The target is the FAD assembly factor SdhE from Arthrobacter: MEASHLDKQRKLTWLAIRTADLNLQDVWVRYFSLAGSVDEYELDAYLHGLIVLPPLECDLIAEAVNELIDEIPPLPRAPYRADLST

The starting design is an 86-residue minibinder: SEREELRREIEENFRRNLERLRERREAAAENVERFLAADDSARSRRDGREALEFQDRRIEDLERGMAELLTDEGLERLAEIRRRSQ

Backbone model:
């Protein structure tokens, strides 16, 4: 994977975390559940662009983030009038 | 075999990750003890309980994740992520 792709992955992962309002500690624990080996401080540094991680660790972080995103309950939807007639 | 080597690697990584979370739980317990020694109130006791319960839930989440990862399905999922990262 090219270095520019790794940095783009980092930026988009961080954007996904912020947009979904995920707790970094929860991301780290989920990443650990995928057998990740990077410490929480290094994970934080990676997401802020301060260090580079091996591609595998970056993909495990991304998987952890996506699993957490998939667990967010959907927002309530507004009913049509027909939905209120039983 | 390659699958057996992957399993052993995952089990060792998981052991280290679990140890790290247990160390955080122990540090939290020590901090609660110090805080209660300085200010033993109903609020302080509740806050201490909640802090330890939070750490315990993280350990439980990690243990559940390990159990899921160390299945044939979980190991194949991880192997696929590893192949894609190469």
């Amino acid at each position: 994977m090219e270095a520019s792709h790794l940095d783009k992955q980092r930026k988009l992962t961080w954007l996904a975390i912020r947009t979904a309002d995920l707790n970094l500690q929860d991301v780290w624990v989920r990443y650990f559940s995928l057998a990740g080996s990077v410490d929480e401080y290094e994970l934080d540094a990676y997401l802020h662009g301060l260090i580079v991680l091996p591609p595998l660790e970056c993909d495990l972080i991304a998987e952890a983030v996506n699993e957490l995103i998939d667990e967010i309950p959907p927002l309530p939807r507004a009913p049509y009038r027909a939905d209120l007639s039983t | 075999s390659e699958r057996e080597e992957l399993r052993r690697e995952i089990e060792e990584n998981f052991r280290r990750n679990l140890e790290r979370l247990r160390e955080r739980r122990e540090a939290a317990a020590e901090n609660v003890e110090r805080f209660l020694a300085a200010d033993d109130s109903a609020r302080s006791r509740r806050d201490g309980r909640e802090a330890l319960e939070f750490q315990d839930r993280r350990i439980e989440d990690l243990e559940r994740g390990m159990a899921e990862l160390l299945t044939d399905e979980g190991l194949e999922r991880l192997a696929e992520i590893r192949r894609r990262s190469q």

All structures and outcomes here reflect a computed view of the interface, and none comes from a laboratory measurement.

The site has two parts. The binder's first and second helices meet a target helix bearing Trp28, Val29, Phe32, Ser33 and Leu34, together with the loop that follows at Ala35 and Gly36. Its third helix lies against target Leu56 and Leu60 and their acidic neighbours Asp59, Glu63 and Glu67. Each candidate is built from, and compared with, the reference: the best design so far, initially the starting one.

## Candidate 1: L69V

After L69V, the predicted affinity is lower. Binder Leu69, on the second helix, rests against target Leu34. Valine is also hydrophobic but shorter, and may fail to reach this partner, although the candidate has no reliable pose in which to check. Leucine stays.

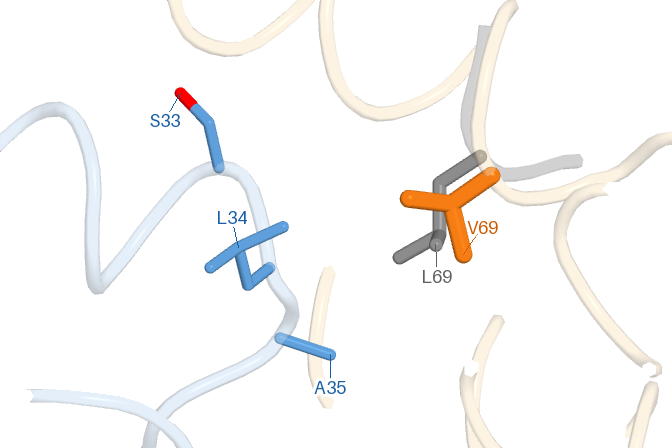
L69V beside target Ser33, Leu34 and Ala35, with the old side chain in gray, the new one in orange and target residues in blue. Dashes in these pictures mark polar contacts in a single prediction; the description keeps to bonds found in a majority of the models.

## Candidate 2: Q55F

As a result of Q55F, computed affinity decreases sharply. Binder Gln55, on the second helix, has no consistent partner on the target, and the candidate cannot be placed with confidence, so contacts do not explain the loss. The reference stands.

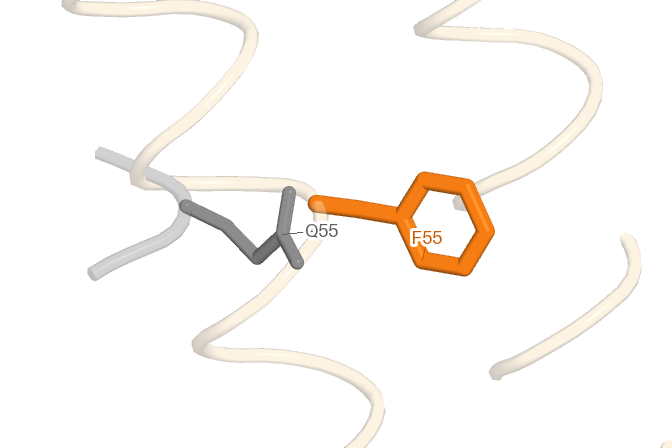
Q55F, with no target residue near enough to be drawn.

## Candidate 3: L62H and S85Y

Introducing L62H and S85Y is expected to lower binding greatly. In the reference, Leu62 of the second helix lies against target Phe32 and Ser33, while Ser85 of the third touches target Leu56 and hydrogen-bonds to Asp59. No dependable pose emerges. A polar ring at 62 or a bulky one at 85 could be responsible, and neither is kept.

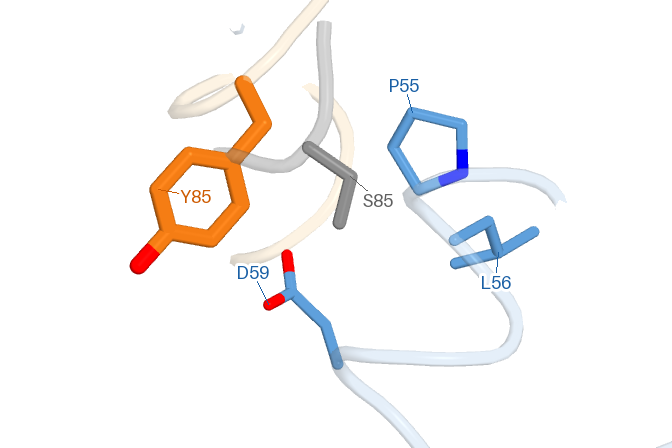
S85Y laid onto the reference pose, near target Pro55, Leu56 and Asp59.

## Candidate 4: R77K

The R77K candidate is predicted to gain affinity. On the binder's third helix, Arg77 forms a salt bridge with target Glu67, whereas Lys77 pairs with both Glu63 and Glu67. The charge is unchanged, which suggests that lysine's compact ammonium group fits better between these carboxylates. This candidate becomes the reference.

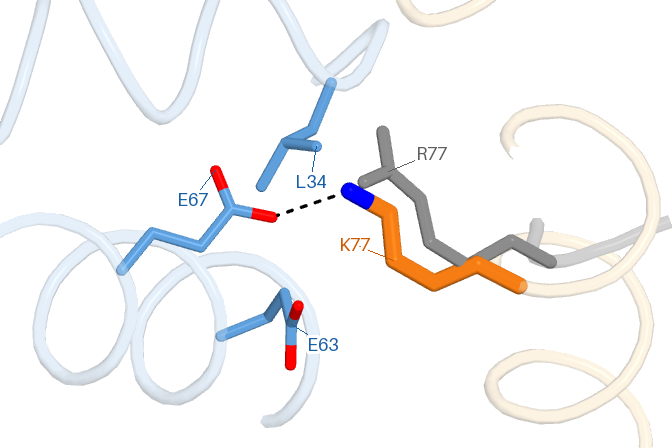
R77K with target Leu34, Glu63 and Glu67.

## Candidate 5: D61P

For D61P, the modelled consequence for complex formation is a large loss. Binder Asp61 only grazes target Val29 and Ser33, but it sits within the second helix. Proline lacks the amide hydrogen needed for helical hydrogen bonding and probably distorts the segment carrying Leu62. The resulting pose is uncertain, and aspartate stays.

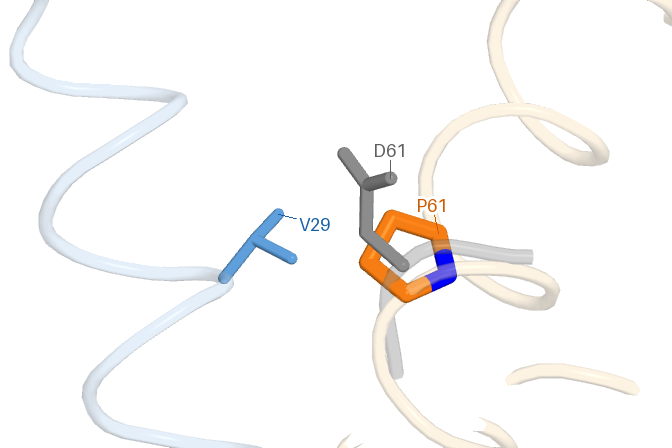
D61P beside target Val29.

## Candidate 6: K77Y and Q86W

After K77Y and Q86W, the predicted affinity is much lower. Uncharged tyrosine cannot reproduce the salt bridges from binder Lys77 to target Glu63 and Glu67, while the binder's terminal Gln86 has no stable contact to lose. The missing charge is a plausible cause, but without a trustworthy pose the tryptophan cannot be excluded. Both substitutions are dropped.

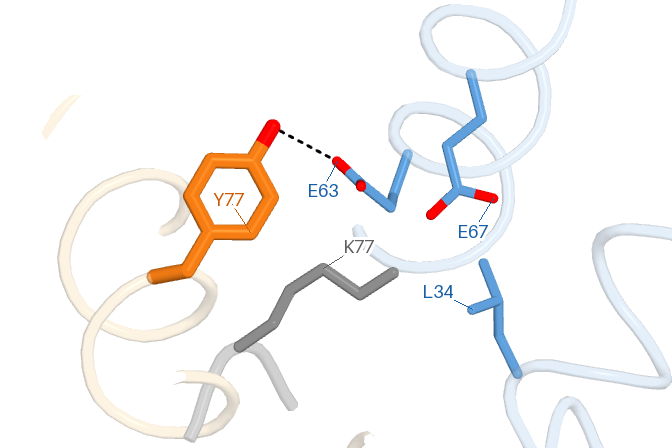
K77Y with target Leu34, Glu63 and Glu67.

## Candidate 7: L62V and K77R

As a result of L62V and K77R, computed affinity decreases. Binder Val62 still touches target Phe32 but no longer reaches Ser33. Elsewhere, binder Phe14 gains contact with target Ser33 and Ala35, and Leu21 with Phe32, while binder Ile81 leaves target Asp59. Here the binder's Arg77 bridges both target Glu63 and Glu67, so that pairing alone cannot explain lysine's earlier advantage. Either the shorter side chain at 62 or the return to arginine may be costly, and the reference is retained.

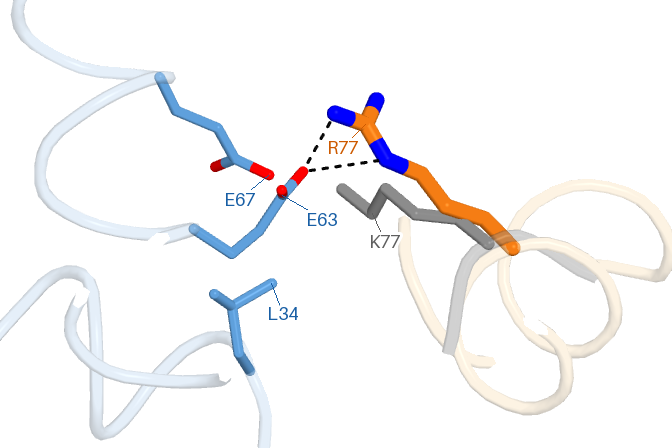
K77R with target Leu34, Glu63 and Glu67.

## Candidate 8: N13M and R24L

Introducing N13M and R24L is expected to raise binding. Both sit on the binder's first helix. Met13 keeps the contact with target Ala35 but gives up asparagine's hydrogen bond to its backbone. Leu24 stays against target Trp28, without the salt bridges that arginine makes to Asp39 and Glu40. Binder Leu21 also gains target Phe32, while Ser85 loses its hydrogen bond to target Asp59.

Nonpolar packing seems to outweigh the lost polar interactions, perhaps because water competes for those, though neither substitution can be credited alone. Both enter the reference.

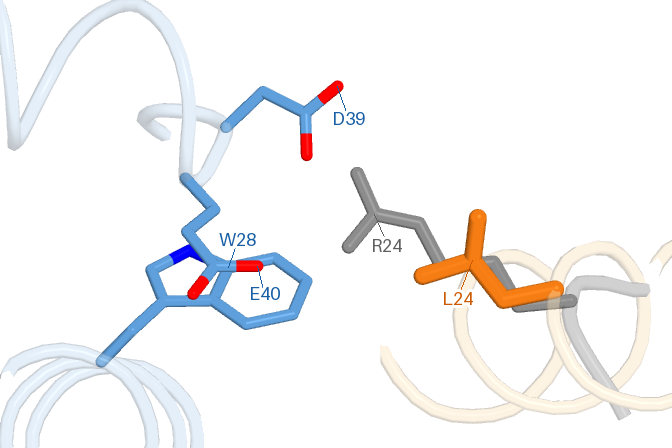
R24L with target Trp28, Asp39 and Glu40.

## Candidate 9: M13F and D61I

The candidate carrying M13F and D61I is predicted to lose much of its affinity. Binder Phe13 spreads beyond target Ala35 onto Phe32 and Gly36, and Ile61 settles against target Val29. However, binder Ile10 loses target Ala35, and binder Asn17 loses its hydrogen bonds to the backbone of Phe32 and Gly36. The ring may be displacing its neighbours from the loop, although Ile61 could contribute. Neither is kept.

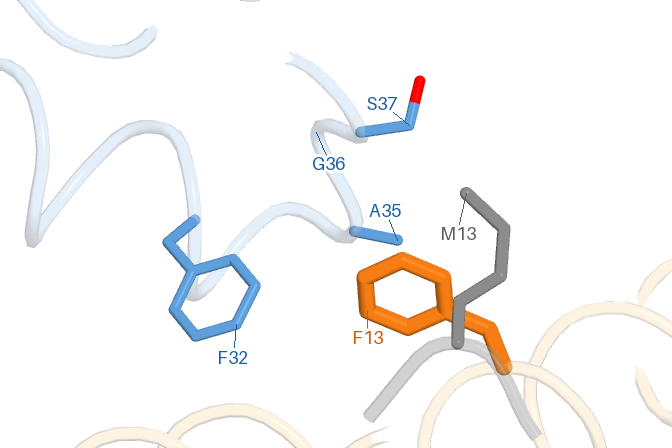
M13F with target Phe32, Ala35, Gly36 and Ser37.

## Candidate 10: R57H and D61Y

R57H and D61Y together make little difference to modelled complex formation. Position 57, on the binder's second helix, has no persistent target contact with either side chain. Binder Tyr61 lies against target Val29 and Arg30 and hydrogen-bonds to the latter, where aspartate only brushes Val29. Meanwhile binder Lys77 loses its bridge to target Glu63, possibly offsetting these additions. The reference is unchanged.

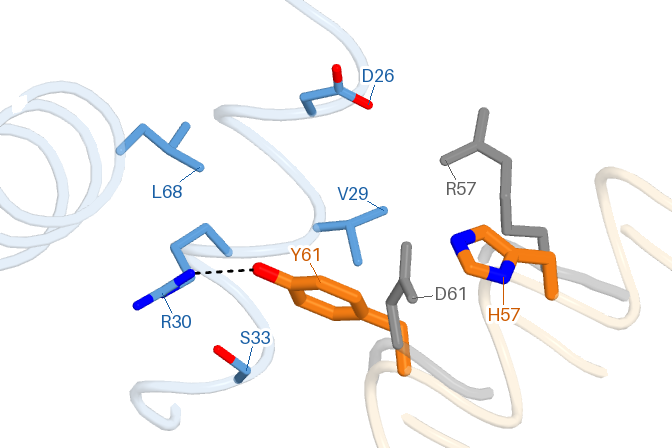
D61Y and R57H with target Asp26, Val29, Arg30, Ser33 and Leu68.

## Candidate 11: N17F and F54S

After N17F and F54S, the predicted affinity is far lower. Binder Asn17 rests on target Phe32 and hydrogen-bonds to the backbone there and at Gly36, bonds that a phenyl ring cannot supply. Serine, in turn, removes the ring with which binder Phe54 meets target Gln25. Either loss could matter, as no reliable pose is obtained. Both substitutions are set aside.

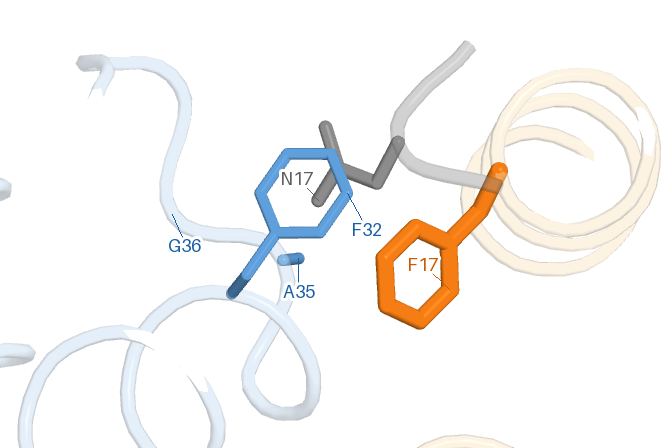
N17F with target Phe32, Ala35 and Gly36.

## Candidate 12: F14H and F54H

As a result of F14H and F54H, computed affinity increases. On the binder's first helix, Phe14 has no stable target contact, but His14 hydrogen-bonds to the backbone of target Ser33 and touches Ala35. On the second, His54 gives up the contact with target Gln25. Binder Ile81 also leaves target Asp59, and binder Asp61 approaches the like-charged target Asp26.

The imidazole at 14, a flat ring that can also hydrogen-bond, is the likeliest source of the gain, though it is not tested alone. Both histidines pass into the reference.

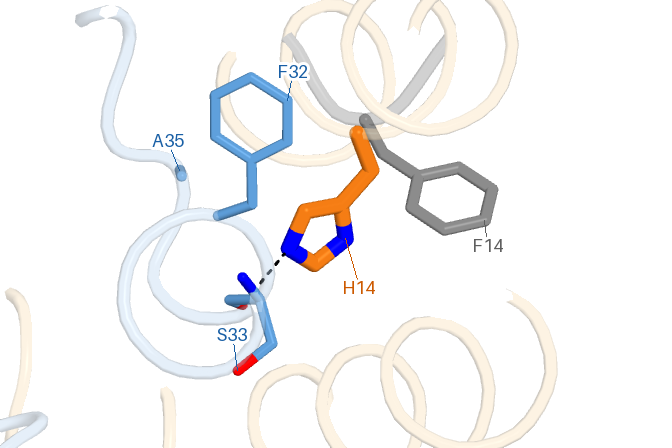
F14H with target Phe32, Ser33 and Ala35.

## Candidate 13: N17F and S85R

Introducing N17F and S85R is expected to lower binding severely. The binder again loses the amide that engages the backbone of target Phe32 and Gly36, and a long, charged side chain replaces the serine beside target Leu56. The pose is unresolved, but a second loss involving N17F strengthens the case for asparagine. The reference stands.

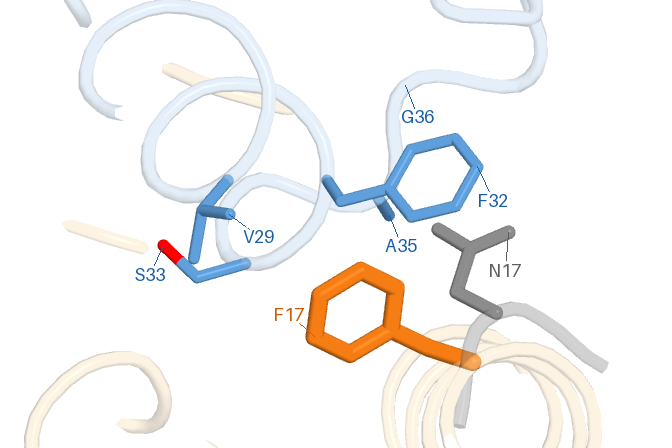
N17F laid onto the reference pose, near target Val29, Phe32, Ser33, Ala35 and Gly36.

## Candidate 14: L62W

The L62W candidate is predicted to lose a great deal of affinity. Binder Trp62 keeps leucine's contacts with target Phe32 and Ser33 and adds hydrogen bonds to both. Binder Arg58 gains target Trp28, and Ser85 regains its bond to target Asp59. Yet binder Ile10 and His14 both leave target Ala35, and His14 loses its bond to Ser33. The large indole apparently makes its own contacts at the expense of the first helix. Leucine stays.

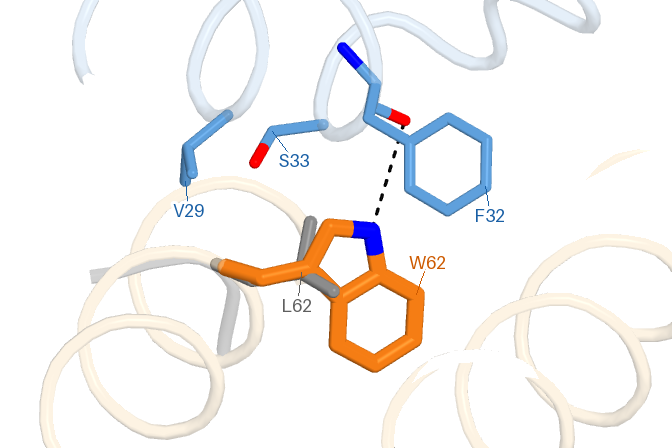
L62W with target Val29, Phe32 and Ser33.

## Candidate 15: L62T and S85F

For L62T and S85F, the modelled effect on complex formation is a large loss. Threonine, shorter and more polar than leucine, may cover target Phe32 and Ser33 poorly, and phenylalanine may crowd target Leu56 where serine fits. The candidate has no well-defined pose to separate these possibilities and is not carried forward.

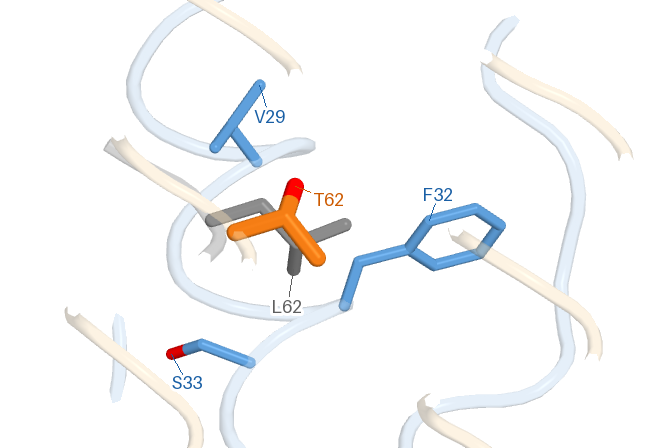
L62T laid onto the reference pose, near target Val29, Phe32 and Ser33.

## Candidate 16: M66F and S85R

After M66F and S85R, the predicted affinity is much lower. In the reference, Met66 of the second helix touches target Ser33, and Ser85 touches target Leu56. A rigid ring may not fit where flexible methionine does, but arginine at 85 also accompanies an earlier loss. With the pose in doubt the cause remains open, and neither substitution is kept.

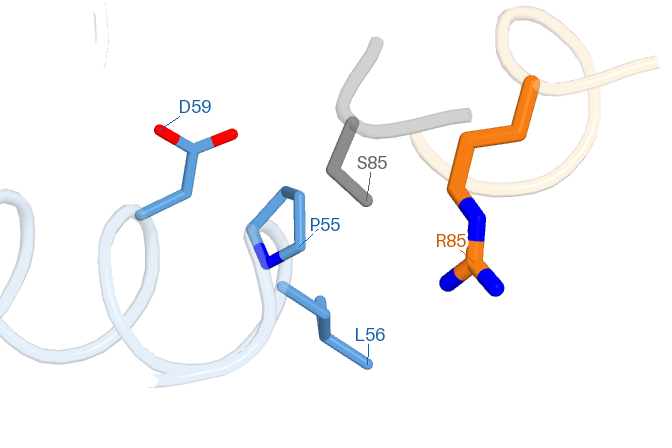
S85R laid onto the reference pose, near target Pro55, Leu56 and Asp59.

## What the site favors

The best design overall is candidate 12: SEREELRREIEEMHRRNLERLRELREAAAENVERFLAADDSARSRRDGREALEHQDRRIEDLERGMAELLTDEGLEKLAEIRRRSQ

It carries N13M, F14H, R24L, F54H and R77K, has a confidently modelled interface, and is predicted to bind far better than the starting design.

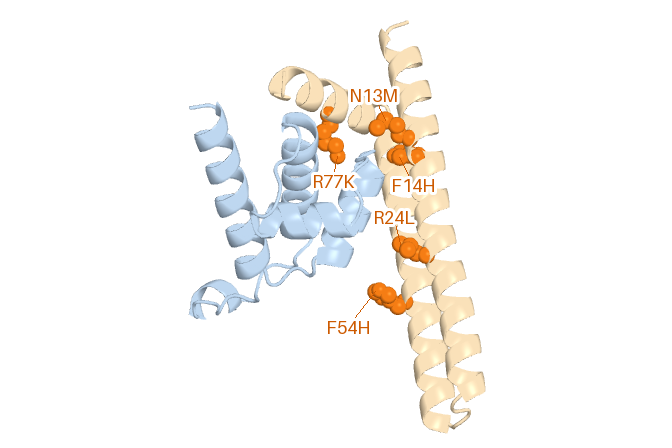
The final complex, with the target in pale blue, the binder in pale orange and side chains that differ from the start as orange spheres.

The predictions favor a binder fitted closely around target residues Phe32 to Gly36. The backbone there suits hydrogen-bonding side chains, supplied by binder His14 and Asn17. Around them, aliphatic side chains are preferred: binder Ile10 and Met13 on target Ala35, Leu21 and Leu24 on Trp28, Met66 on Ser33, and Leu69 on Leu34. Binder Leu62 appears well sized for Phe32 and Ser33, since every candidate replacing it fares worse, though only tryptophan is tested alone.

On the third helix, the predictions favor lysine at 77 facing target Glu63 and Glu67, with Ile81 on target Leu60 and Arg82 and a small Ser85 beside target Leu56. They disfavor proline within the second helix, a shorter side chain at 69, and phenylalanine at 55. From paired substitutions only, they also argue against bulk at 85 and aromatic rings at 13, 17, 66 and 77. Above all, they disfavor a larger side chain whose new contacts cost the first helix its hold on the target loop.